Mutations in an antibody Fv modelled against a Nostoc DUF4351 protein

The target is a DUF4351 domain-containing protein from an unclassified Nostoc, and the sequence used may be a single domain of it.

Target sequence: MKHPLSNVHYNYYDEKIGLHQGIQQGIQQGMQRQLVRLLQRRFGEIPQELVVRLEGESVEKLESLMDTAIAVNSLDEFLQSYN

The starting Fv, heavy and light chains: VH: QVQLQQSDAELVKPGASVKISCKASGYSITEDMLHWVKQKPEQGLEWIGYILLSWNLIKYNEKFKGKATLTADKSSSTAYMQLNSLTSEDSAVYFCKMSGNHYWGQGTTLTVSS VL: DIVMTQSQKFMSTSLGNRVSVTCKASQNIYESLAWFQQKPGQSPKTLIYSADVRNSGVPDRFTGSGSGTDFTLTINNVQSEDLAEYFCQQYKSDPYTFGGGTKLEIK

Co-folded model of the target and the binder:
Amino acid sequence: MKHPLSNVHYNYYDEKIGLHQGIQQGIQQGMQRQLVRLLQRRFGEIPQELVVRLEGESVEKLESLMDTAIAVNSLDEFLQSYN
Amino acid sequence: QVQLQQSDAELVKPGASVKISCKASGYSITEDMLHWVKQKPEQGLEWIGYILLSWNLIKYNEKFKGKATLTADKSSSTAYMQLNSLTSEDSAVYFCKMSGNHYWGQGTTLTVSS
Amino acid sequence: DIVMTQSQKFMSTSLGNRVSVTCKASQNIYESLAWFQQKPGQSPKTLIYSADVRNSGVPDRFTGSGSGTDFTLTINNVQSEDLAEYFCQQYKSDPYTFGGGTKLEIK
Repeated sequence: MKHPLSNVHYNYYDEKIGLHQGIQQGIQQGMQRQLVRLLQRRFGEIPQELVVRLEGESVEKLESLMDTAIAVNSLDEFLQSYN
Repeated sequence: QVQLQQSDAELVKPGASVKISCKASGYSITEDMLHWVKQKPEQGLEWIGYILLSWNLIKYNEKFKGKATLTADKSSSTAYMQLNSLTSEDSAVYFCKMSGNHYWGQGTTLTVSS
Repeated sequence: DIVMTQSQKFMSTSLGNRVSVTCKASQNIYESLAWFQQKPGQSPKTLIYSADVRNSGVPDRFTGSGSGTDFTLTINNVQSEDLAEYFCQQYKSDPYTFGGGTKLEIK
């Protein structure tokens, strides 16, 4: 160790990373909830297994699944396309 | 136009088993979750479970595991619920219901009498 | 398990009146709530799902409202055929659970 960053710089950097990660988690959770809401409004009840799988999906995948949820005509059609 | 037609009422002795059917017409049972619900006159409604053929899922309320067995036949668009080791506590009206179209079967009355 | 409470077991009203049936969930269920109507000797009929979406063929005098934990079924211009029991059900998570029901009498 030759020239370490100060504690002030490390604390600021760590806080900024933590805020970014918290915002990304909030976006993902919000999108998952909206997708579940859309599916339920279109198709009624949905399986808990689907809700849980959606909790693990990326923001990018949730965006794609939102488009699929708009395009399909039944829960079966959504589930088949999801794989 | 969609209809869920359930099998006729059953009168059985304790310890027997019954198999109740629910046939869908105008709609395929592969399209949606098909639920089973129990109703006793003064005890209200209880969810038994569902079958979802799209993902090969069968889910049970913990209370009915071992009591109920759910199956389906895609080709006849018919769902089945078998109830085992019957007691007087199983005397009730049993309904099937589709999630997406919100149709209910007409109900099947089960009477377990010694 | 999520407990669904319908605090009014019986309600009485007159033709043409407005009546509200309430349902409370023991925890947040968002909008994952349905209302059913059951007439004596008949199977339930779905009136409302997703808290406020009227099922096909249901008269527009039936409306649903609420989210989270507090939900209301409102029947405007009550008709004689509205003599029934009304149940709420949550489907947010397993096991799906029903309210105890509210019996509507029409004077």

Residues are numbered sequentially along each chain, without an antibody numbering scheme. Binder residues are labelled heavy or light. The target site runs from a helix bearing Arg33, Arg37, Gln40 and Arg41, through a loop from Gly44 to Pro47, into a helix bearing Gln48 to Arg53, and also takes in a patch from Ser74 to Tyr82. All structures and outcomes here are computed by a structure prediction model, and no assay has measured binding. Each design is made from, and compared with, the best so far, called the working design.

The first design changes light Leu33 to Val in CDR-L1, where the leucine makes no lasting contact with the target. The prediction is essentially unchanged. Valine makes no lasting contact either, so the shorter side chain probably matters little to the interface. Leucine stays.

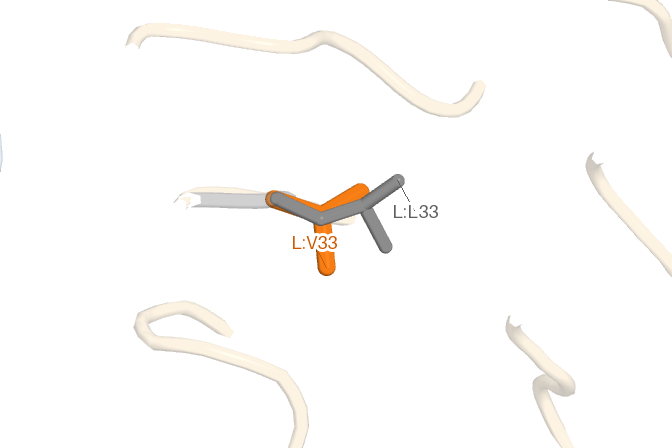
Light Leu33 to Val, with no target residue near enough to draw; close-ups show the old side chain in gray, the new in orange and target residues in blue. Throughout, dashed lines are the polar contacts of just the one model drawn; the text follows the consensus of the predictions, so the two can differ.

Heavy Leu52, in CDR-H2, rests against target Pro47 and Leu79, and is mutated to Ile. The result is a large predicted loss, and the model cannot place the Fv with confidence. Isoleucine is just as hydrophobic but branches closer to the backbone, which suggests that shape matters here. The mutation is dropped.

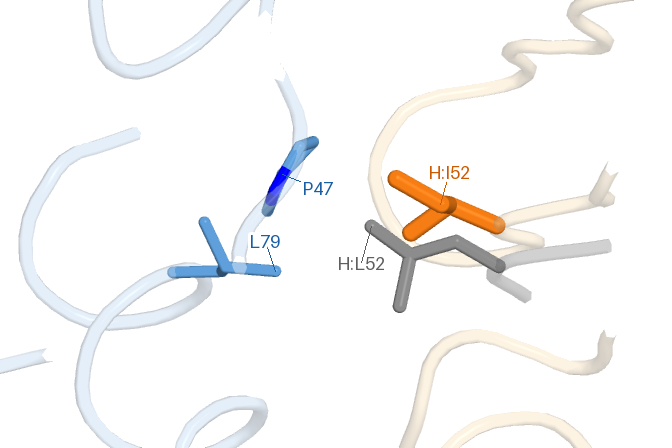
Heavy Leu52 to Ile, with target Pro47 and Leu79.

The next mutation is light Ser50 to Ala in CDR-L2. The serine hydrogen-bonds to the backbone of target Gln40 and lies against Arg41. This design comes out ahead in the prediction and becomes the working design. Alanine keeps the Arg41 contact and gives up the hydrogen bond, so the contacts alone do not explain the gain. Possibly the hydroxyl costs more to bury than its bond repays.

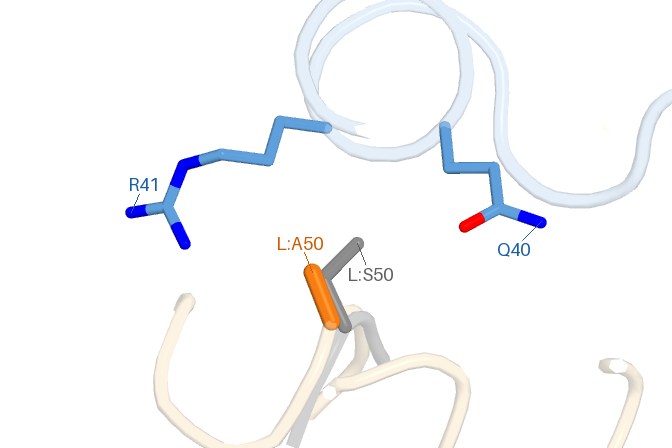
Light Ser50 to Ala, with target Gln40 and Arg41.

Heavy Ser54 to His alters a CDR-H2 residue that hydrogen-bonds to target Asp76 and touches both Asp76 and Leu79. The design is inferior by the score and is set aside. Histidine still bonds to Asp76 and lies against Leu79 and Gln80. However, heavy Glu31 trades its backbone hydrogen bond with Asp76 for simple packing, heavy Met33 loses target Leu75, and heavy His35 loses its packing on target Glu45. The larger ring seems to nudge neighbouring contacts out of place.

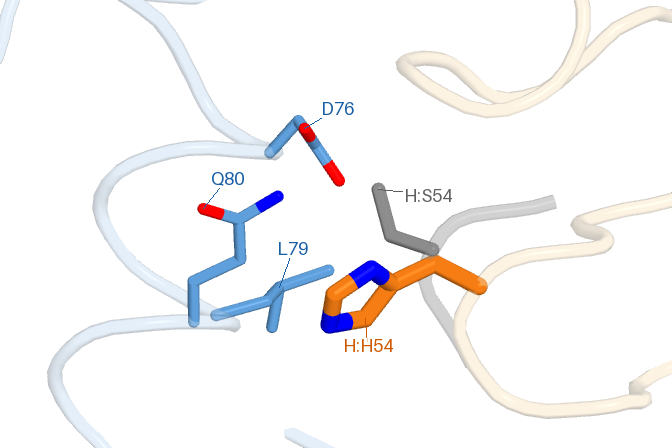
Heavy Ser54 to His, with target Asp76, Leu79 and Gln80.

Heavy Met33, in CDR-H1, contacts target Glu45, Ile46, Pro47 and Leu75, and is changed to Ile. This is expected to hurt badly and is not kept. No reliable complex emerges. A long, flexible methionine can probably reach between the target loop and Leu75 in a way that a short, branched side chain cannot.

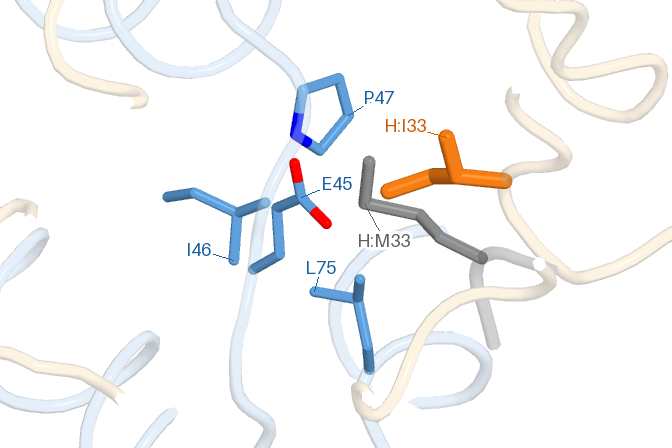
Heavy Met33 to Ile, with target Glu45, Ile46, Pro47 and Leu75.

Heavy Ser99 to Gln, heavy Gly100 to Ile and light Tyr30 to Asp are made together. In CDR-H3, the serine touches and hydrogen-bonds to target Glu45, and the glycine shares a backbone hydrogen bond with target Phe43. The tyrosine, in CDR-L1, lies against target Arg33. The design falls far behind in the prediction and is discarded. Its placement is uncertain. Added bulk in CDR-H3 may crowd the target loop, but no single mutation can be blamed.

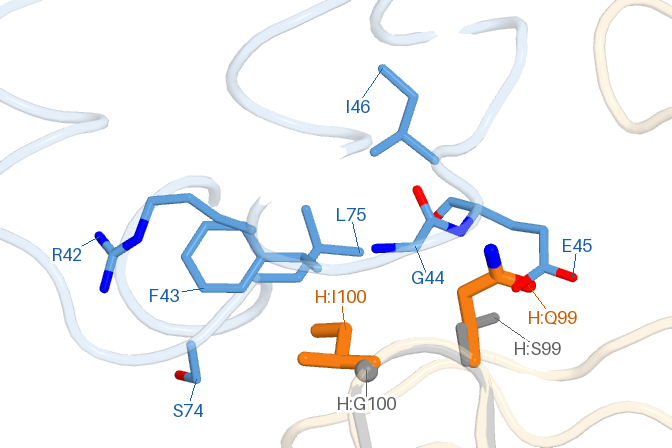
Heavy Ser99 to Gln and Gly100 to Ile, laid onto the earlier design's pose, with target Arg42 to Ile46, Ser74 and Leu75.

Heavy His35 to Tyr replaces a CDR-H1 ring that sits against target Glu45. The outcome is a predicted loss, so histidine remains. Tyrosine both touches and hydrogen-bonds to Glu45, but heavy Met33 loses target Leu75 and heavy Ser54 no longer packs against target Asp76. The longer side chain may win its bond by shifting the heavy chain away from that patch.

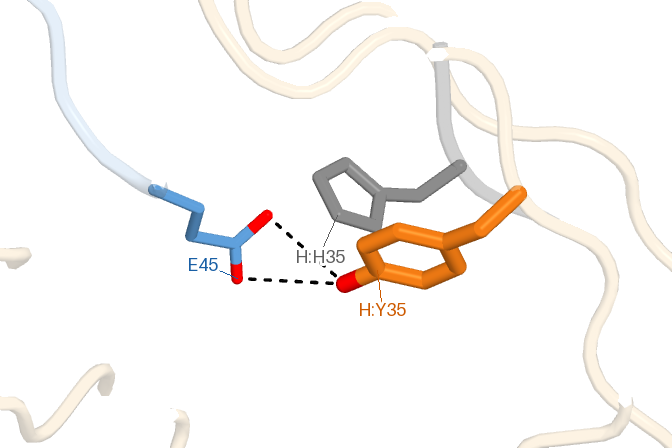
Heavy His35 to Tyr, with target Glu45.

Heavy Glu31, whose CDR-H1 backbone hydrogen-bonds to the backbone of target Asp76, is mutated to Thr. The two designs are about level by the score, and glutamate stays. Threonine makes the same bond, which is reasonable for a contact that does not use the side chain.

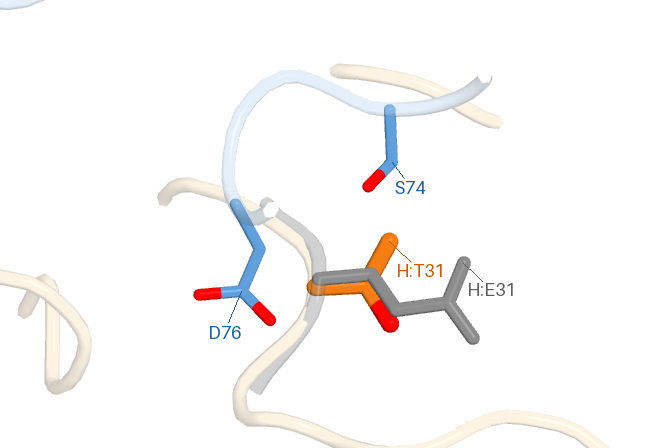
Heavy Glu31 to Thr, with target Ser74 and Asp76.

Another design combines heavy Ser54 to Asp, light Val53 to Gly and light Tyr91 to Leu. The serine bonds to target Asp76 and touches Leu79, the CDR-L2 valine lies against target Arg41, and the CDR-L3 tyrosine contacts target Gln40 and Glu45. The combination is far inferior by the score and is dropped. The model finds no dependable arrangement of the complex. Charge repulsion from Asp76 and reduced packing by the light chain are both plausible causes, and this design cannot separate them.

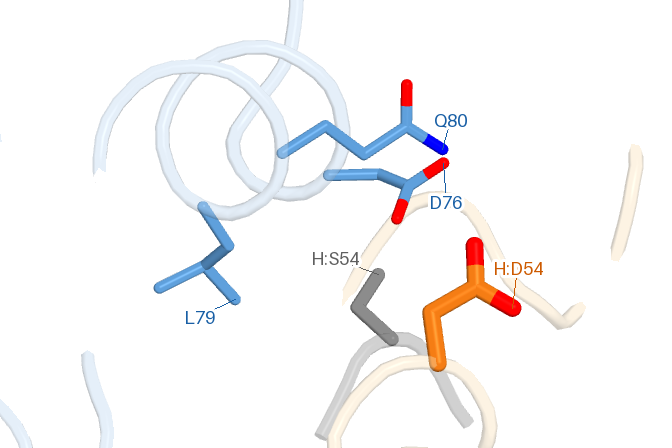
Heavy Ser54 to Asp, with target Asp76, Leu79 and Gln80.

Light Tyr96 to Arg changes a CDR-L3 residue that touches target Glu45 and hydrogen-bonds to the backbone of Ile46. The mutation is expected to help and joins the working design. Arginine keeps the Ile46 bond and adds a salt bridge with Glu45, the likely source of the gain. Heavy Ser99 loses its bond to Glu45, while heavy Glu31 bonds to target Ser74, heavy Asp32 reaches target Leu75, and the backbone of light Asp94 bonds to target Gln48.

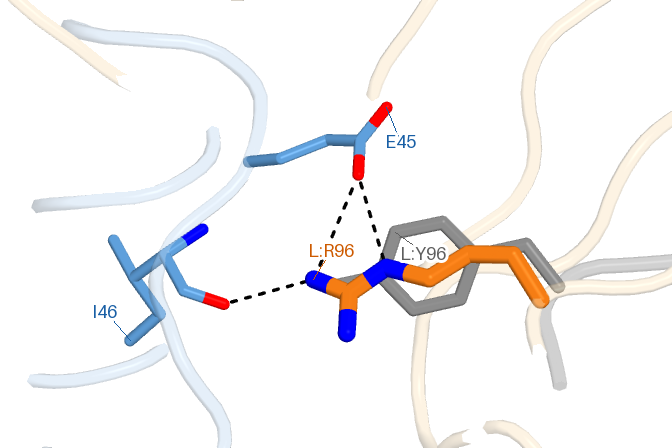
Light Tyr96 to Arg, with target Glu45 and Ile46.

Light Gln89 to Arg, Tyr91 to His and Asp94 to Glu are then combined in CDR-L3. The glutamine only grazes target Glu45, the tyrosine contacts Gln40 and Glu45, and the aspartate bonds through its backbone to Gln48. The result is a predicted gain, and all three are carried forward. Light Arg89 forms a salt bridge with Glu45, light His91 retains the tyrosine's contacts, and light Glu94 adds packing against Gln48 and a bond to its backbone.

Elsewhere, heavy Ser99 regains its bond to Glu45 and light Tyr49 reaches target Gly44. Heavy Lys97 loses its salt bridge with Glu45, and the recent contacts with target Ser74 and Leu75 from heavy Glu31 and Asp32 disappear. Better charge pairing and a closer fit to Gln48 may both contribute, but the credit belongs to the set.

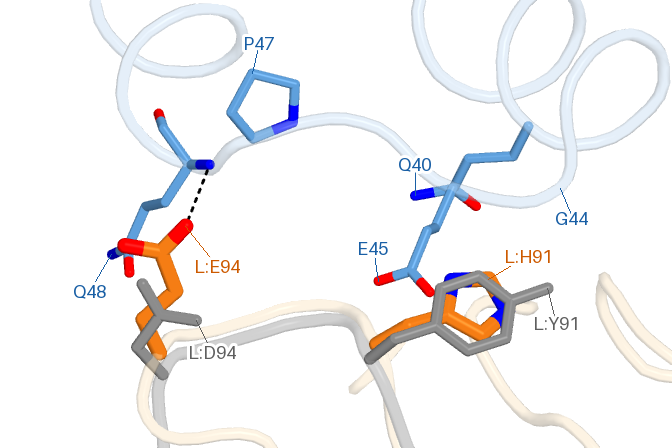
Light Tyr91 to His and Asp94 to Glu, with target Gln40, Gly44, Glu45, Pro47 and Gln48.

Heavy Glu31 to Arg reverses the charge at the position whose backbone bonds to target Asp76. The prediction hardly moves, and the mutation is not adopted. Arginine keeps that bond, touches target Ser74 and bonds to the backbone of Asn73, while heavy Asp32 picks up target Leu75. As with threonine, the backbone bond appears to matter more than the side chain.

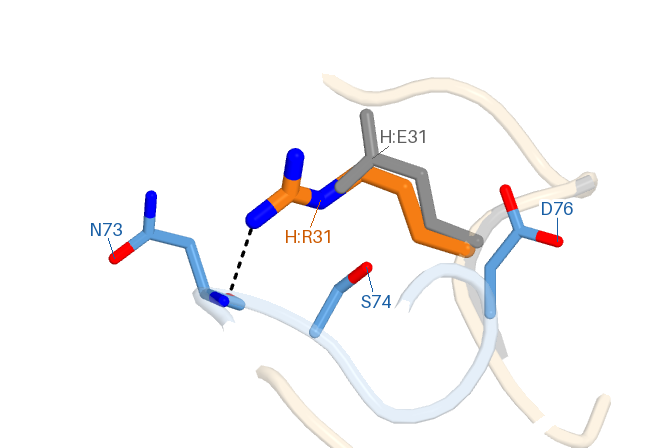
Heavy Glu31 to Arg, with target Asn73, Ser74 and Asp76.

Heavy Ser99, which touches and hydrogen-bonds to target Glu45, is mutated to Asn. There is no clear predicted gain or loss, so serine stays. Asparagine still touches Glu45 and bonds to the backbones of Phe43 and Glu45. Heavy Asp32 gains target Leu75 as heavy Ser54 loses its packing on target Asp76, and these exchanges may simply cancel.

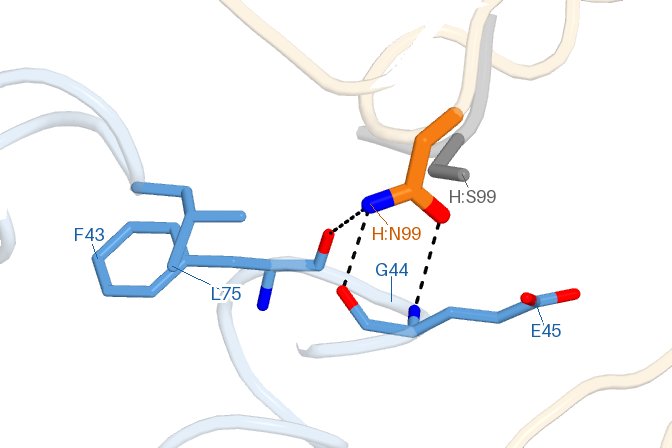
Heavy Ser99 to Asn, with target Phe43, Gly44, Glu45 and Leu75.

Heavy Asp32 to Asn removes a charge from a CDR-H1 residue that only brushes target Phe43 and Leu75. The design is comparable by the score and is not retained. The asparagine and heavy Gly100 each bond to the Phe43 backbone, and the asparagine lies against Leu75, which heavy Met33 now loses. The contacts seem to be redistributed without net benefit.

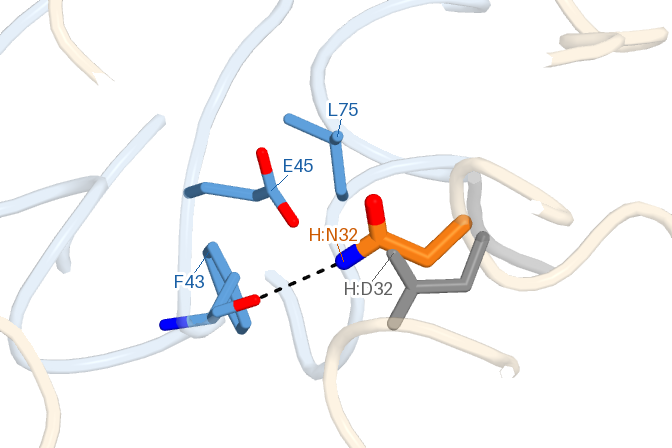
Heavy Asp32 to Asn, with target Phe43, Glu45 and Leu75.

Light Arg89 to Lys alters one of the salt bridge partners of target Glu45. The prediction comes out about even, and arginine remains. Lysine forms the same bridge, although heavy Ser99 loses its bond to Glu45. Either positive side chain appears to serve here.

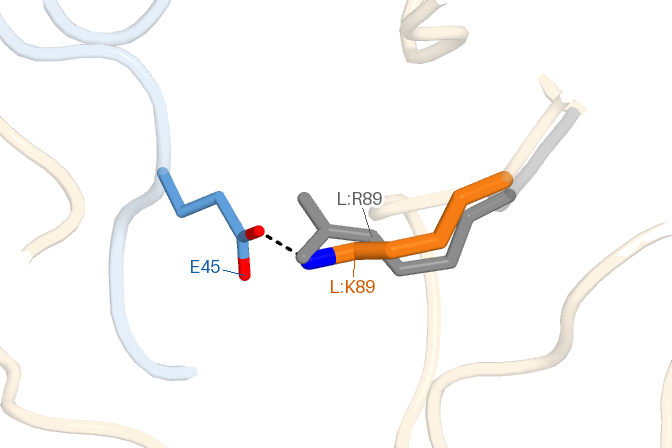
Light Arg89 to Lys, with target Glu45.

Heavy Trp55 to Leu is combined with light Tyr49 to Leu and light His91 to Tyr. The CDR-H2 tryptophan spans target Glu49, Leu50, Arg53, Leu79 and Tyr82, and bonds to the Leu79 backbone. The framework tyrosine lies against target Arg41 and Gly44, and the histidine against Gln40 and Glu45. The outcome is a large predicted loss, and none of the three is kept.

Heavy Leu55 reaches only Leu79, light Leu49 scarcely meets Gln40 and Arg41, and light Tyr91 keeps the histidine's contacts. Heavy Leu57 also loses target Pro47, and heavy Ser99 loses its bond to Glu45. Removing two broad aromatic surfaces is the likeliest cause, though neither mutation is tested alone.

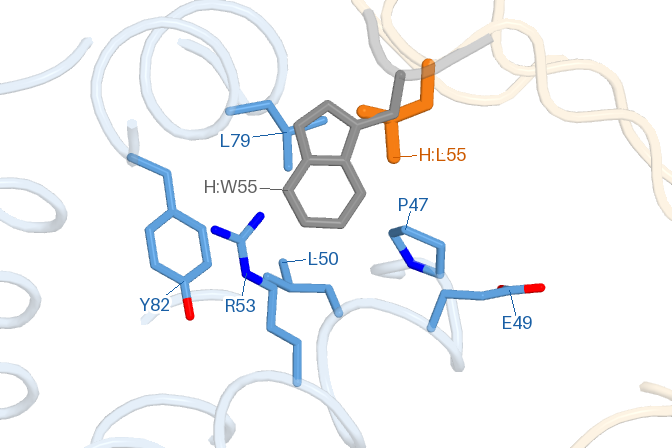
Heavy Trp55 to Leu, with target Pro47, Glu49, Leu50, Arg53, Leu79 and Tyr82.

The best design overall carries light Ser50 to Ala, Gln89 to Arg, Tyr91 to His, Asp94 to Glu and Tyr96 to Arg, with the heavy chain unchanged. It comes out far ahead of the starting Fv in the prediction, and its interface is modelled with confidence.

Its sequences: VH: QVQLQQSDAELVKPGASVKISCKASGYSITEDMLHWVKQKPEQGLEWIGYILLSWNLIKYNEKFKGKATLTADKSSSTAYMQLNSLTSEDSAVYFCKMSGNHYWGQGTTLTVSS VL: DIVMTQSQKFMSTSLGNRVSVTCKASQNIYESLAWFQQKPGQSPKTLIYAADVRNSGVPDRFTGSGSGTDFTLTINNVQSEDLAEYFCRQHKSEPRTFGGGTKLEIK

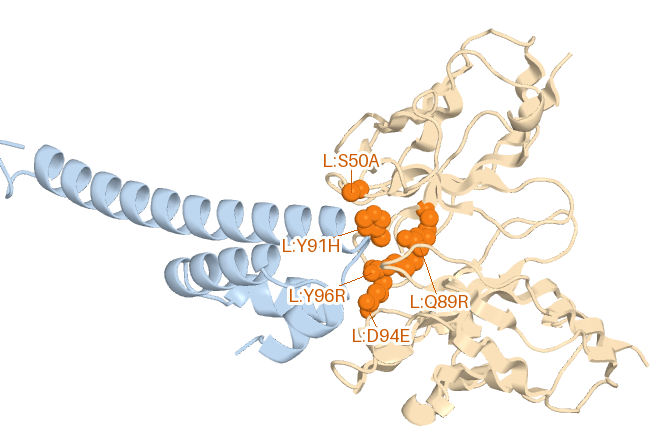
The whole final complex, with the target in pale blue, the binder in pale orange and the side chains that differ from the start as orange spheres.

Against this target, the predictions favor positive and polar side chains around Glu45: Arg at light 96, Arg or Lys at light 89, His at heavy 35, and Ser or Asn at heavy 99. They favor well-fitted hydrophobic residues over target Pro47, Leu75 and Leu79, namely heavy Met33 and Leu52 and probably the broad ring of heavy Trp55. Small residues are preferred at heavy 54, where Ser meets target Asp76, and at light 50, where Ala meets target Arg41. Light Glu31 and Asp52 pair with target Arg37 and Arg41 in the model, although neither is varied. Heavy 31 tolerates quite different side chains.

The predictions argue against Ile at heavy 33 or 52, and against His at heavy 54 or Tyr at heavy 35. Less certainly, because the evidence comes from combined mutations, they disfavor bulk at heavy 99 and 100, an acid facing target Asp76, and loss of the aromatic rings at heavy 55 and light 49.